Designing a minibinder against a Streptomyces TPM domain-containing protein

Target sequence: MIAAGSAVAGSIVTGWFTRSAGQRQAAAARHAGDRQADALLATVQATLDDQRRARAIDRRRQVYLEFTEAAHQVFVQGRTTPEHVARLTHMSWAVGLVGPRSVDDAADALCQEVSSLTGESLSFDEDRVASLYFAFQESARRALDENIP

Starting binder: MSEEEIYEKYIEAFKEFRRLAKKYIEENGLSGDSEEIEDLLEFLEAMYEEAEEIVEDPSEESLEKYMEMVKELE

Folding the sequences together gives this model.
């Protein structure tokens, strides 16, 4: 009976340690799962933020390209027409919507110069218009190299 | 109404639209990544399509359509 009593006590102690280890492992697994869930949520949020930024950059790039094309048509024609002024003016406004202000200011300056020459066939100051065009292109290039504000 | 008067009124309406849109952006603190900017860009494209009609065939009807679009921004 003495040997049987010691075996039972040993089994109880061993069983308690085994259950305690399992409980600690389960708790550690739950904490790891919580940390994985938190990390996943942070990654999803960062990914959604990056996608929003990429779409805004693509939108900005497209608007700048359309304004550049409209301005280029003025150079190709060597004069202004109501159609050229209308297109450039609307595109200058689209530039203002996507920003930033430095690019909006450059687009406005070019648009104002071209619009001041509105009429049938007007000669315009090619050097001044070209200078404003390149100022816009430089401002646009810098803005596309930076994050959207 | 003469074609010249139609062009003058179109230019005045466009300037008013530009002013209202810039004011709207400032008052609402819109940024380049907001959905409202995308909606304004789509509205601007529609405005341009109507402006093309005025430029190609100036008429009181086409001008009136354009002016109604400007008032929608108010």
């Amino acid at each position: 009976m003495i040997a049987a009593g010691s075996a039972v006590a040993g089994s109880i102690v061993t069983g308690w340690f085994t259950r305690s280890a399992g409980q600690r492992q389960a708790a550690a697994a739950r904490h790891a799962g919580d940390r994985q869930a938190d990390a996943l949520l942070a990654t999803v949020q960062a990914t959604l933020d990056d996608q929003r930024r990429a779409r805004a950059i693509d939108r900005r790039r497209q608007v700048y390209l359309e304004f550049t094309e409209a301005a280029h048509q003025v150079f190709v024609q060597g004069r202004t027409t109501p159609e050229h002024v209308a297109r450039l003016t609307h595109m200058s406004w689209a530039v203002g919507l996507v920003g930033p202000r430095s690019v909006d200011d450059a687009a406005d300056a070019l648009c104002q110069e071209v619009s001041s020459l509105t009429g049938e066939s007007l000669s315009f100051d090619e050097d001044r218009v070209a200078s404003l065009y390149f100022a816009f292109q430089e401002s646009a290039r810098r803005a596309l190299d930076e994050n959207i504000p | 109404m003469s074609e010249e008067e139609i062009y003058e009124k179109y230019i005045e309406a466009f300037k008013e639209f530009r002013r209202l849109a810039k004011k709207y952006i400032e008052e609402n603190g819109l940024s380049g990544d907001s959905e409202e900017i995308e909606d304004l860009l789509e509205f601007l494209e529609a405005m341009y399509e109507e402006a093309e009609e005025i430029v190609e065939d100036p008429s009181e009807e086409s001008l009136e359509k354009y002016m109604e679009m400007v008032k929608e921004l108010e």

All structures and binding effects described here are computer predictions, not measurements.

Step 1. Leu44His, in the binder's second helix, leaves predicted binding about the same. The model cannot place the binder reliably with either residue, so there are no contacts to compare. The starting sequence remains the working design.

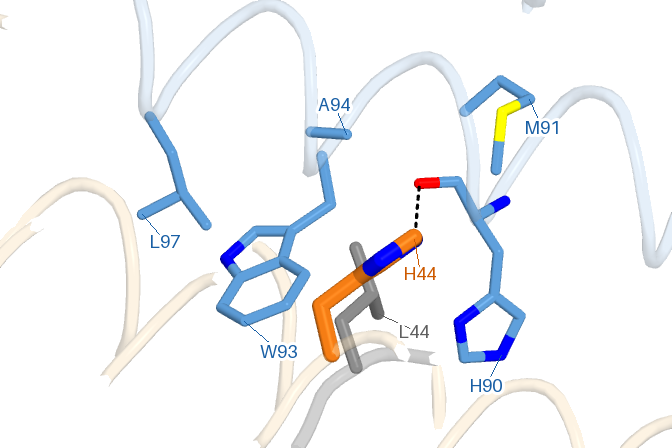
Leu44His near target His90, Trp93 and Leu97, with the old side chain gray, the new one orange and target residues blue. Here and below, any dashes link polar atoms that lie close in one sampled model; the discussion ignores those that don't recur across predictions.

Step 2. With the loop mutation Gly32Pro, the binder is predicted to bind more tightly. A definite pose now emerges, in which Pro32 rests against target Val98 and its backbone hydrogen-bonds to target Arg59. Glycine is flexible and proline constrained, so a stiffer loop may help seat the binder. Pro32 joins the working design.

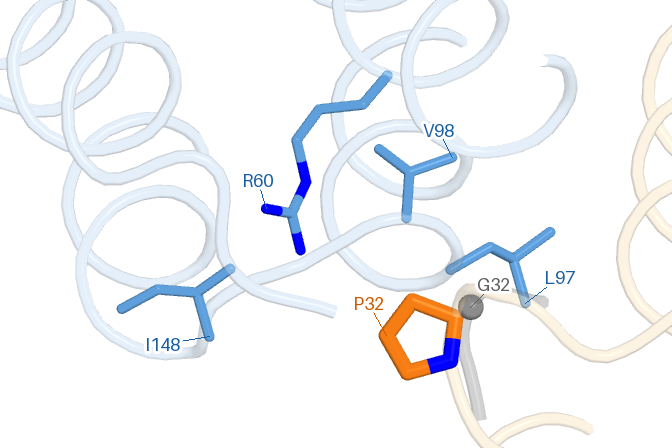
Gly32Pro with target Arg60, Leu97, Val98 and Ile148.

Step 3. Tyr48Lys, in the second helix, scores below the working design. The tyrosine lies against target Arg87 and His90, whereas the lysine variant has no dependable pose. Trading a flat ring for a positive charge beside an arginine is the likely cost. Tyr48 stays.

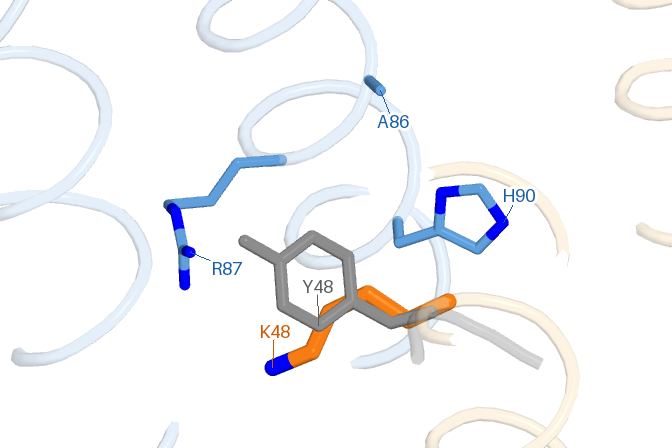
Tyr48Lys with target Ala86, Arg87 and His90.

Step 4. Leu41Trp makes the binder less likely to bind, by the model. Leu41, also in the second helix, nestles among target Arg59, Ala94 and Leu97. With tryptophan the placement becomes uncertain, perhaps because the large ring does not fit. The mutation is dropped.

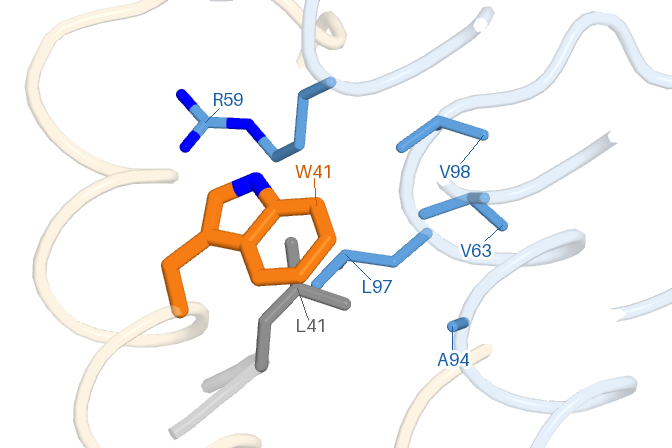
Leu41Trp with target Arg59, Val63, Ala94, Leu97 and Val98.

Step 5. Predicted binding is weaker with Val55Asn. Late in the second helix, the valine touches target Pro82 and Glu83, while asparagine yields no clear pose. A polar amide probably suits the proline ring poorly, and asparagine also tends to destabilize helices. Val55 is retained.

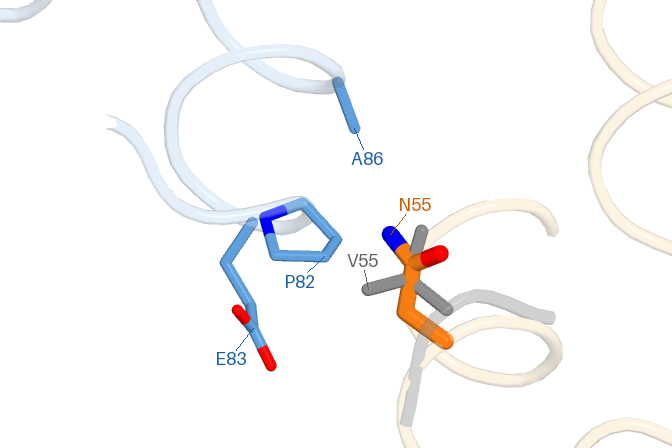
Val55Asn laid onto the earlier design's pose, with target Pro82, Glu83 and Ala86.

Step 6. Tyr7Ala and Leu41Tyr together give what is expected to be a weaker binder. The former removes a first-helix ring that contacts target Pro82, and the latter brings a ring to the Arg59, Ala94 and Leu97 patch. No reliable pose remains. Crowding at position 41 would agree with step 4, but either mutation could be responsible, and neither is kept.

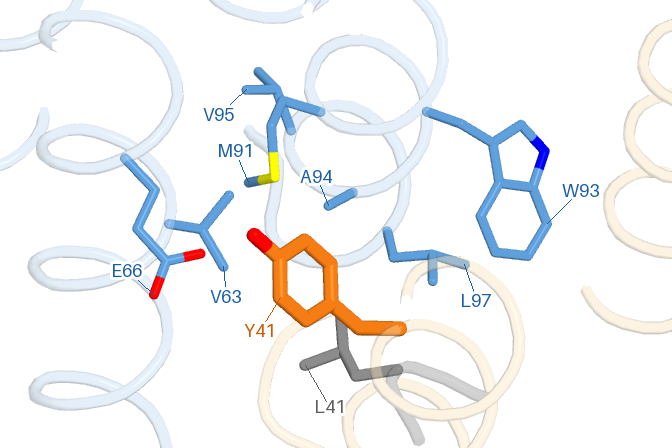
Leu41Tyr laid onto the earlier design's pose, with target residues including Val63, Glu66, Ala94 and Leu97.

Step 7. The pair Pro32Gly and Tyr48Phe scores below the working design and is discarded. Before, Pro32 meets target Arg59 and Val98, and Tyr48 meets target Arg87 and His90; afterward, the model cannot settle on a pose. Undoing step 2 could explain this alone, so we cannot tell whether the tyrosine hydroxyl matters.

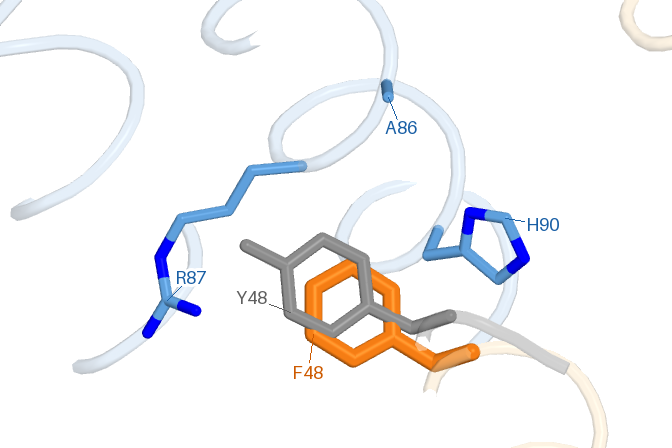
Tyr48Phe with target Ala86, Arg87 and His90.

Step 8. Leu41Ser is predicted to bind far more weakly. The leucine's contacts with target Arg59, Ala94 and Leu97 give way to an uncertain pose. Small, polar serine presumably leaves this patch unfilled. Taken with the tryptophan result, this suggests that both size and hydrophobicity matter here. Leu41 stays.

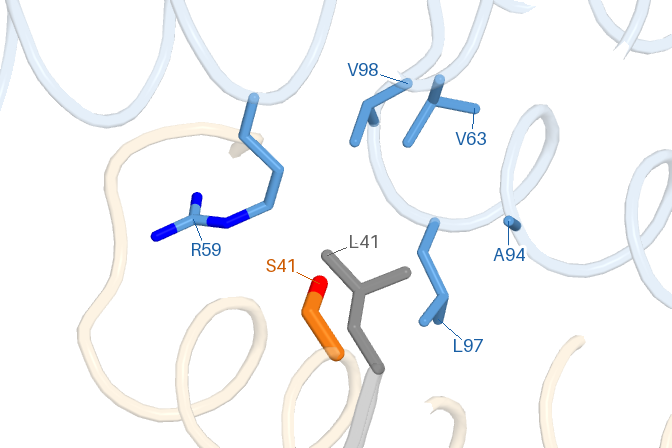
Leu41Ser with target Arg59, Val63, Ala94, Leu97 and Val98.

Step 9. Predicted binding is stronger with Glu49Lys and Val55Ile, both in the second helix. Position 49 makes no persistent target contact with either residue, and Ile55 touches target Pro82 and Glu83 just as valine does. The extra carbon might improve packing, or the charge reversal might act indirectly, but the contacts do not settle it. Both mutations are carried forward.

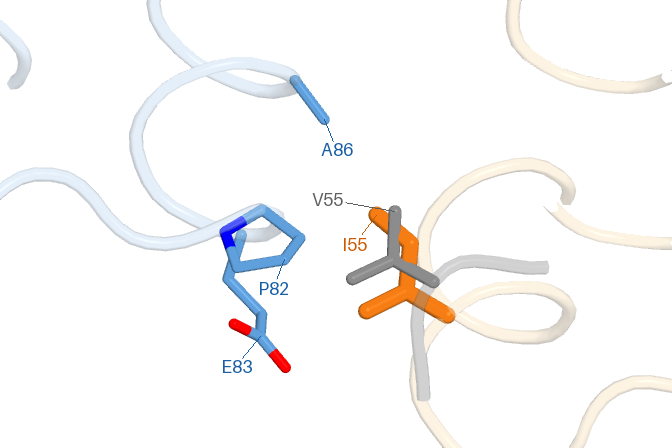
Val55Ile with target Pro82, Glu83 and Ala86.

Step 10. Phe17Trp with Pro32Leu scores about level with the working design, although the pose shifts. In the first helix, Phe17 touches target Trp93, but Trp17 finds no lasting partner. Pro32, by now contacting target Arg59 and Ile148, gives way to a leucine against Ala56, Arg60 and Val98. Binder Ala21, Ile37 and Leu44 also lose contact with target Trp93, Leu97 and His90, respectively. Gains and losses may cancel, and neither mutation is adopted.

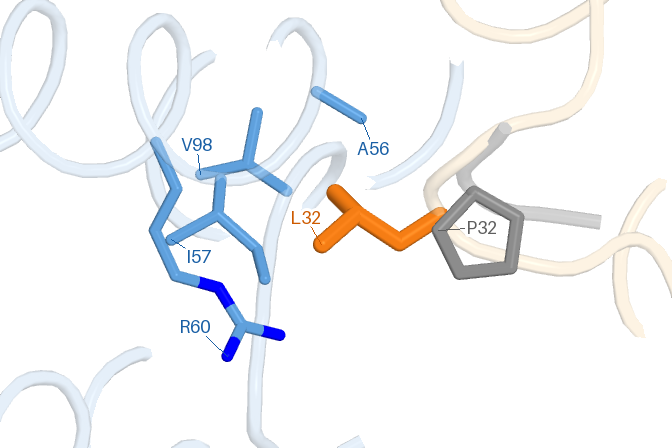
Pro32Leu with target Ala56, Ile57, Arg60 and Val98, the old binder laid onto the new pose.

Step 11. Ala21Gln, in the first helix, is expected to make a much stronger binder. Alanine only touches target Trp93. Glutamine keeps that contact, reaches target Leu97 and hydrogen-bonds to the Trp93 backbone. Binder Leu44 also gains contact with Leu97, while it and binder Phe14 lose contact with target His90. The benefit probably comes from a side chain long enough to combine packing with a hydrogen bond. Gln21 enters the working design.

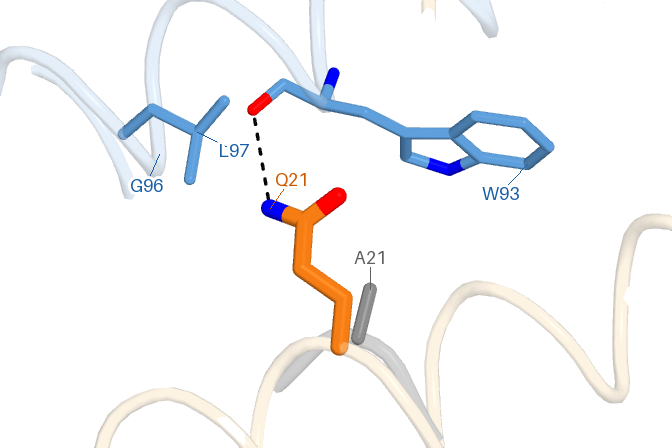
Ala21Gln with target Trp93, Gly96 and Leu97.

Step 12. With Ile37Lys, the binder is far less likely to bind, by the model. Early in the second helix, the isoleucine sits against target Arg59 and Leu97; with lysine, no trustworthy pose is found. A positive charge plausibly suits neither the hydrophobic leucine nor the positive arginine. Ile37 is retained.

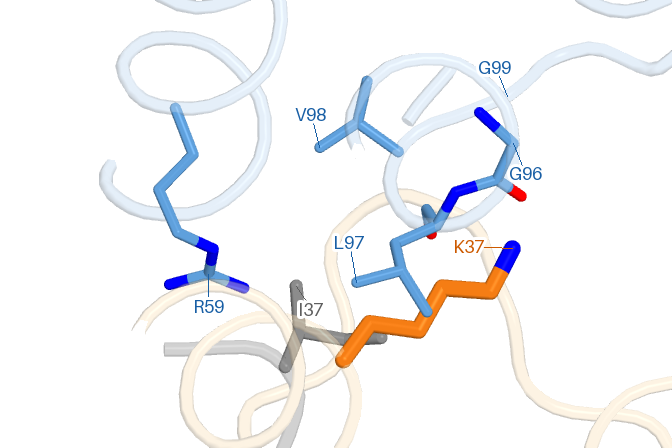
Ile37Lys laid onto the earlier design's pose, with target Arg59, Gly96, Leu97, Val98 and Gly99.

Step 13. Pro32Arg is predicted to bind more weakly. Like proline, the arginine touches target Val98. It adds contact with target Gly99 and a hydrogen bond to the Gly96 backbone, and binder Glu35 gains a salt bridge to target Arg55. However, the backbone hydrogen bond to target Arg59 disappears, and the new charge lies near target Arg60. Repulsion and a looser loop may outweigh the additions. Pro32 stays.

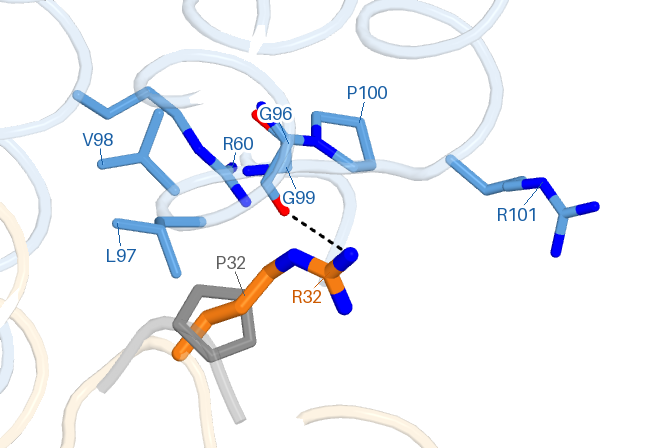
Pro32Arg with target Arg60 and the stretch from Gly96 to Arg101.

Step 14. Tyr66Asn, in the third helix, scores far below the working design and is set aside. The tyrosine both leans on target His90 and hydrogen-bonds to it, and without it the pose is uncertain. Asparagine can form hydrogen bonds too, but it probably lacks the reach and broad surface needed here.

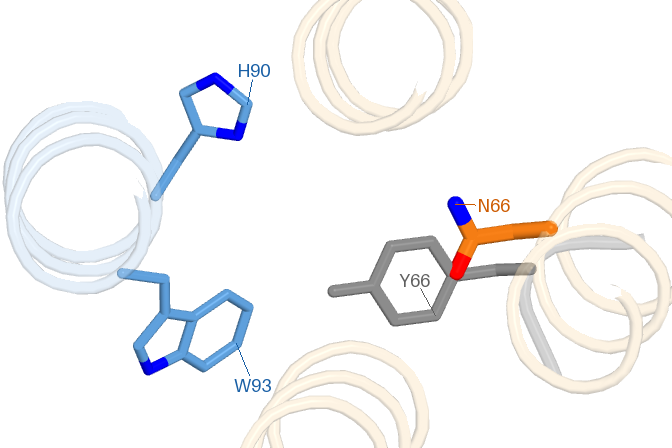
Tyr66Asn with target His90 and Trp93.

Step 15. Predicted binding is much weaker with Ile37Arg. The isoleucine's packing against target Arg59 and Leu97 is again replaced by an unreliable pose. Two different positive residues now give the same result, supporting the inference that this site prefers an uncharged, hydrophobic side chain. The working design is unchanged.

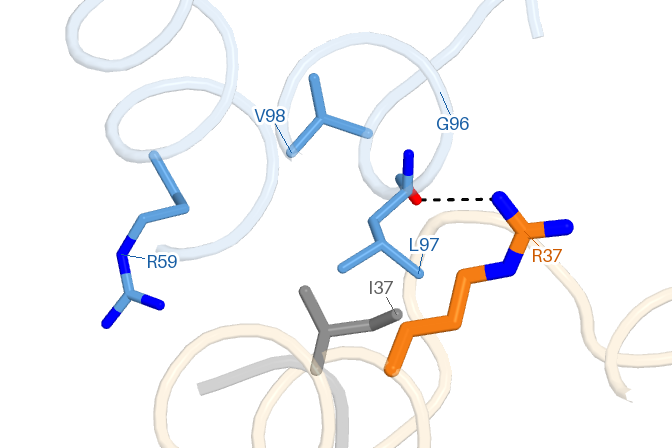
Ile37Arg with target Arg59, Gly96, Leu97 and Val98.

Step 16. Leu41Asn is expected to be a far weaker binder and is not kept. The leucine at this stage contacts target Val63 as well as Arg59, Ala94 and Leu97, whereas the asparagine variant cannot be placed with certainty. Asparagine is much nearer leucine in size than serine is, which points to polarity as a problem on this mostly nonpolar patch.

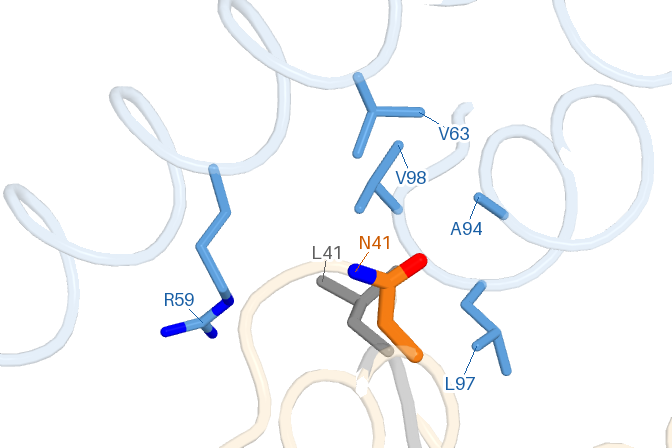
Leu41Asn laid onto the earlier design's pose, with target Arg59, Val63, Ala94, Leu97 and Val98.

Step 17. Arg18Leu, in the first helix, is predicted to bind much more weakly. The arginine's salt bridge to target Asp108 is exchanged for a leucine contact with target Trp93. Binder Ile25 and Leu44 also lose target Leu97, and binder Tyr66 loses its hydrogen bond to target His90. The salt bridge may therefore help align the wider interface. Arg18 stays.

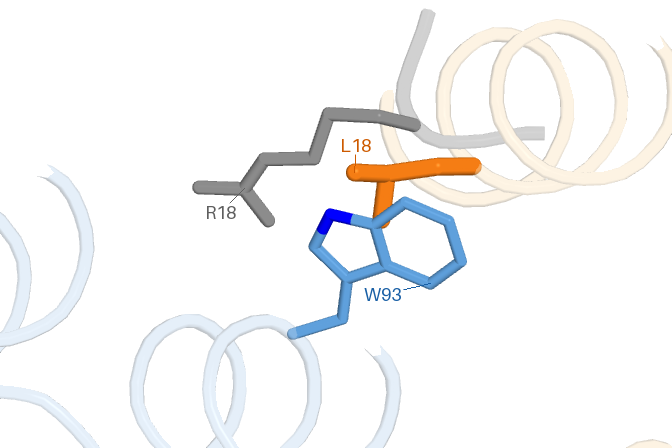
Arg18Leu with target Trp93, the old binder laid onto the new pose.

The best design overall is the one from step 11, carrying Ala21Gln, Gly32Pro, Glu49Lys and Val55Ile. It scores far above the start, and the model places it with confidence.

Final binder: MSEEEIYEKYIEAFKEFRRLQKKYIEENGLSPDSEEIEDLLEFLEAMYKEAEEIIEDPSEESLEKYMEMVKELE

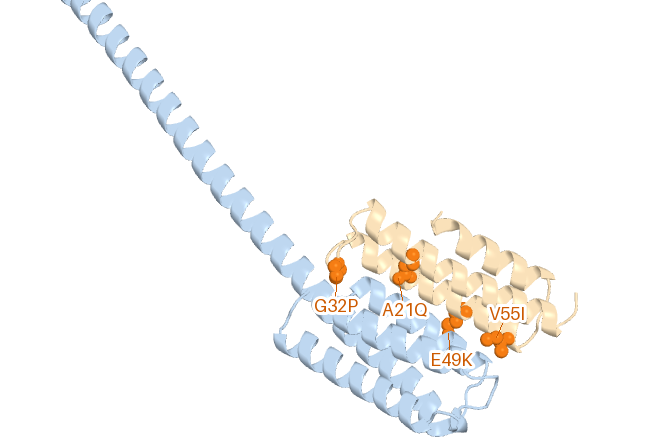
The final complex, with the target pale blue, the binder pale orange and side chains that differ from the start as orange spheres.

The predictions favor a largely hydrophobic face over target Trp93, Ala94 and Leu97. Binder Leu41 and Ile37 supply medium-sized aliphatic side chains, supported by Phe14, Phe17, Ile25, Leu40 and Leu44, while Gln21 adds a hydrogen bond to the target backbone. The model also prefers tyrosines at binder positions 48 and 66 beside target His90, a nonpolar residue at 55 against target Pro82, and proline over glycine or arginine at 32.

Around this core, the modelled charges are mostly complementary. Binder Arg18 and Lys22 pair with target Asp108, Glu38 with target Arg59, and Glu45 with target Arg87, although Glu45 also lies near the like charge of target Glu66. Of these binder residues, only Arg18 is tested by mutation.

The predictions argue against polar or bulky residues at binder position 41, asparagine at 55 or 66, removing the positive charge at 18, and adding one at 32, 37 or 48, where target arginines lie close by.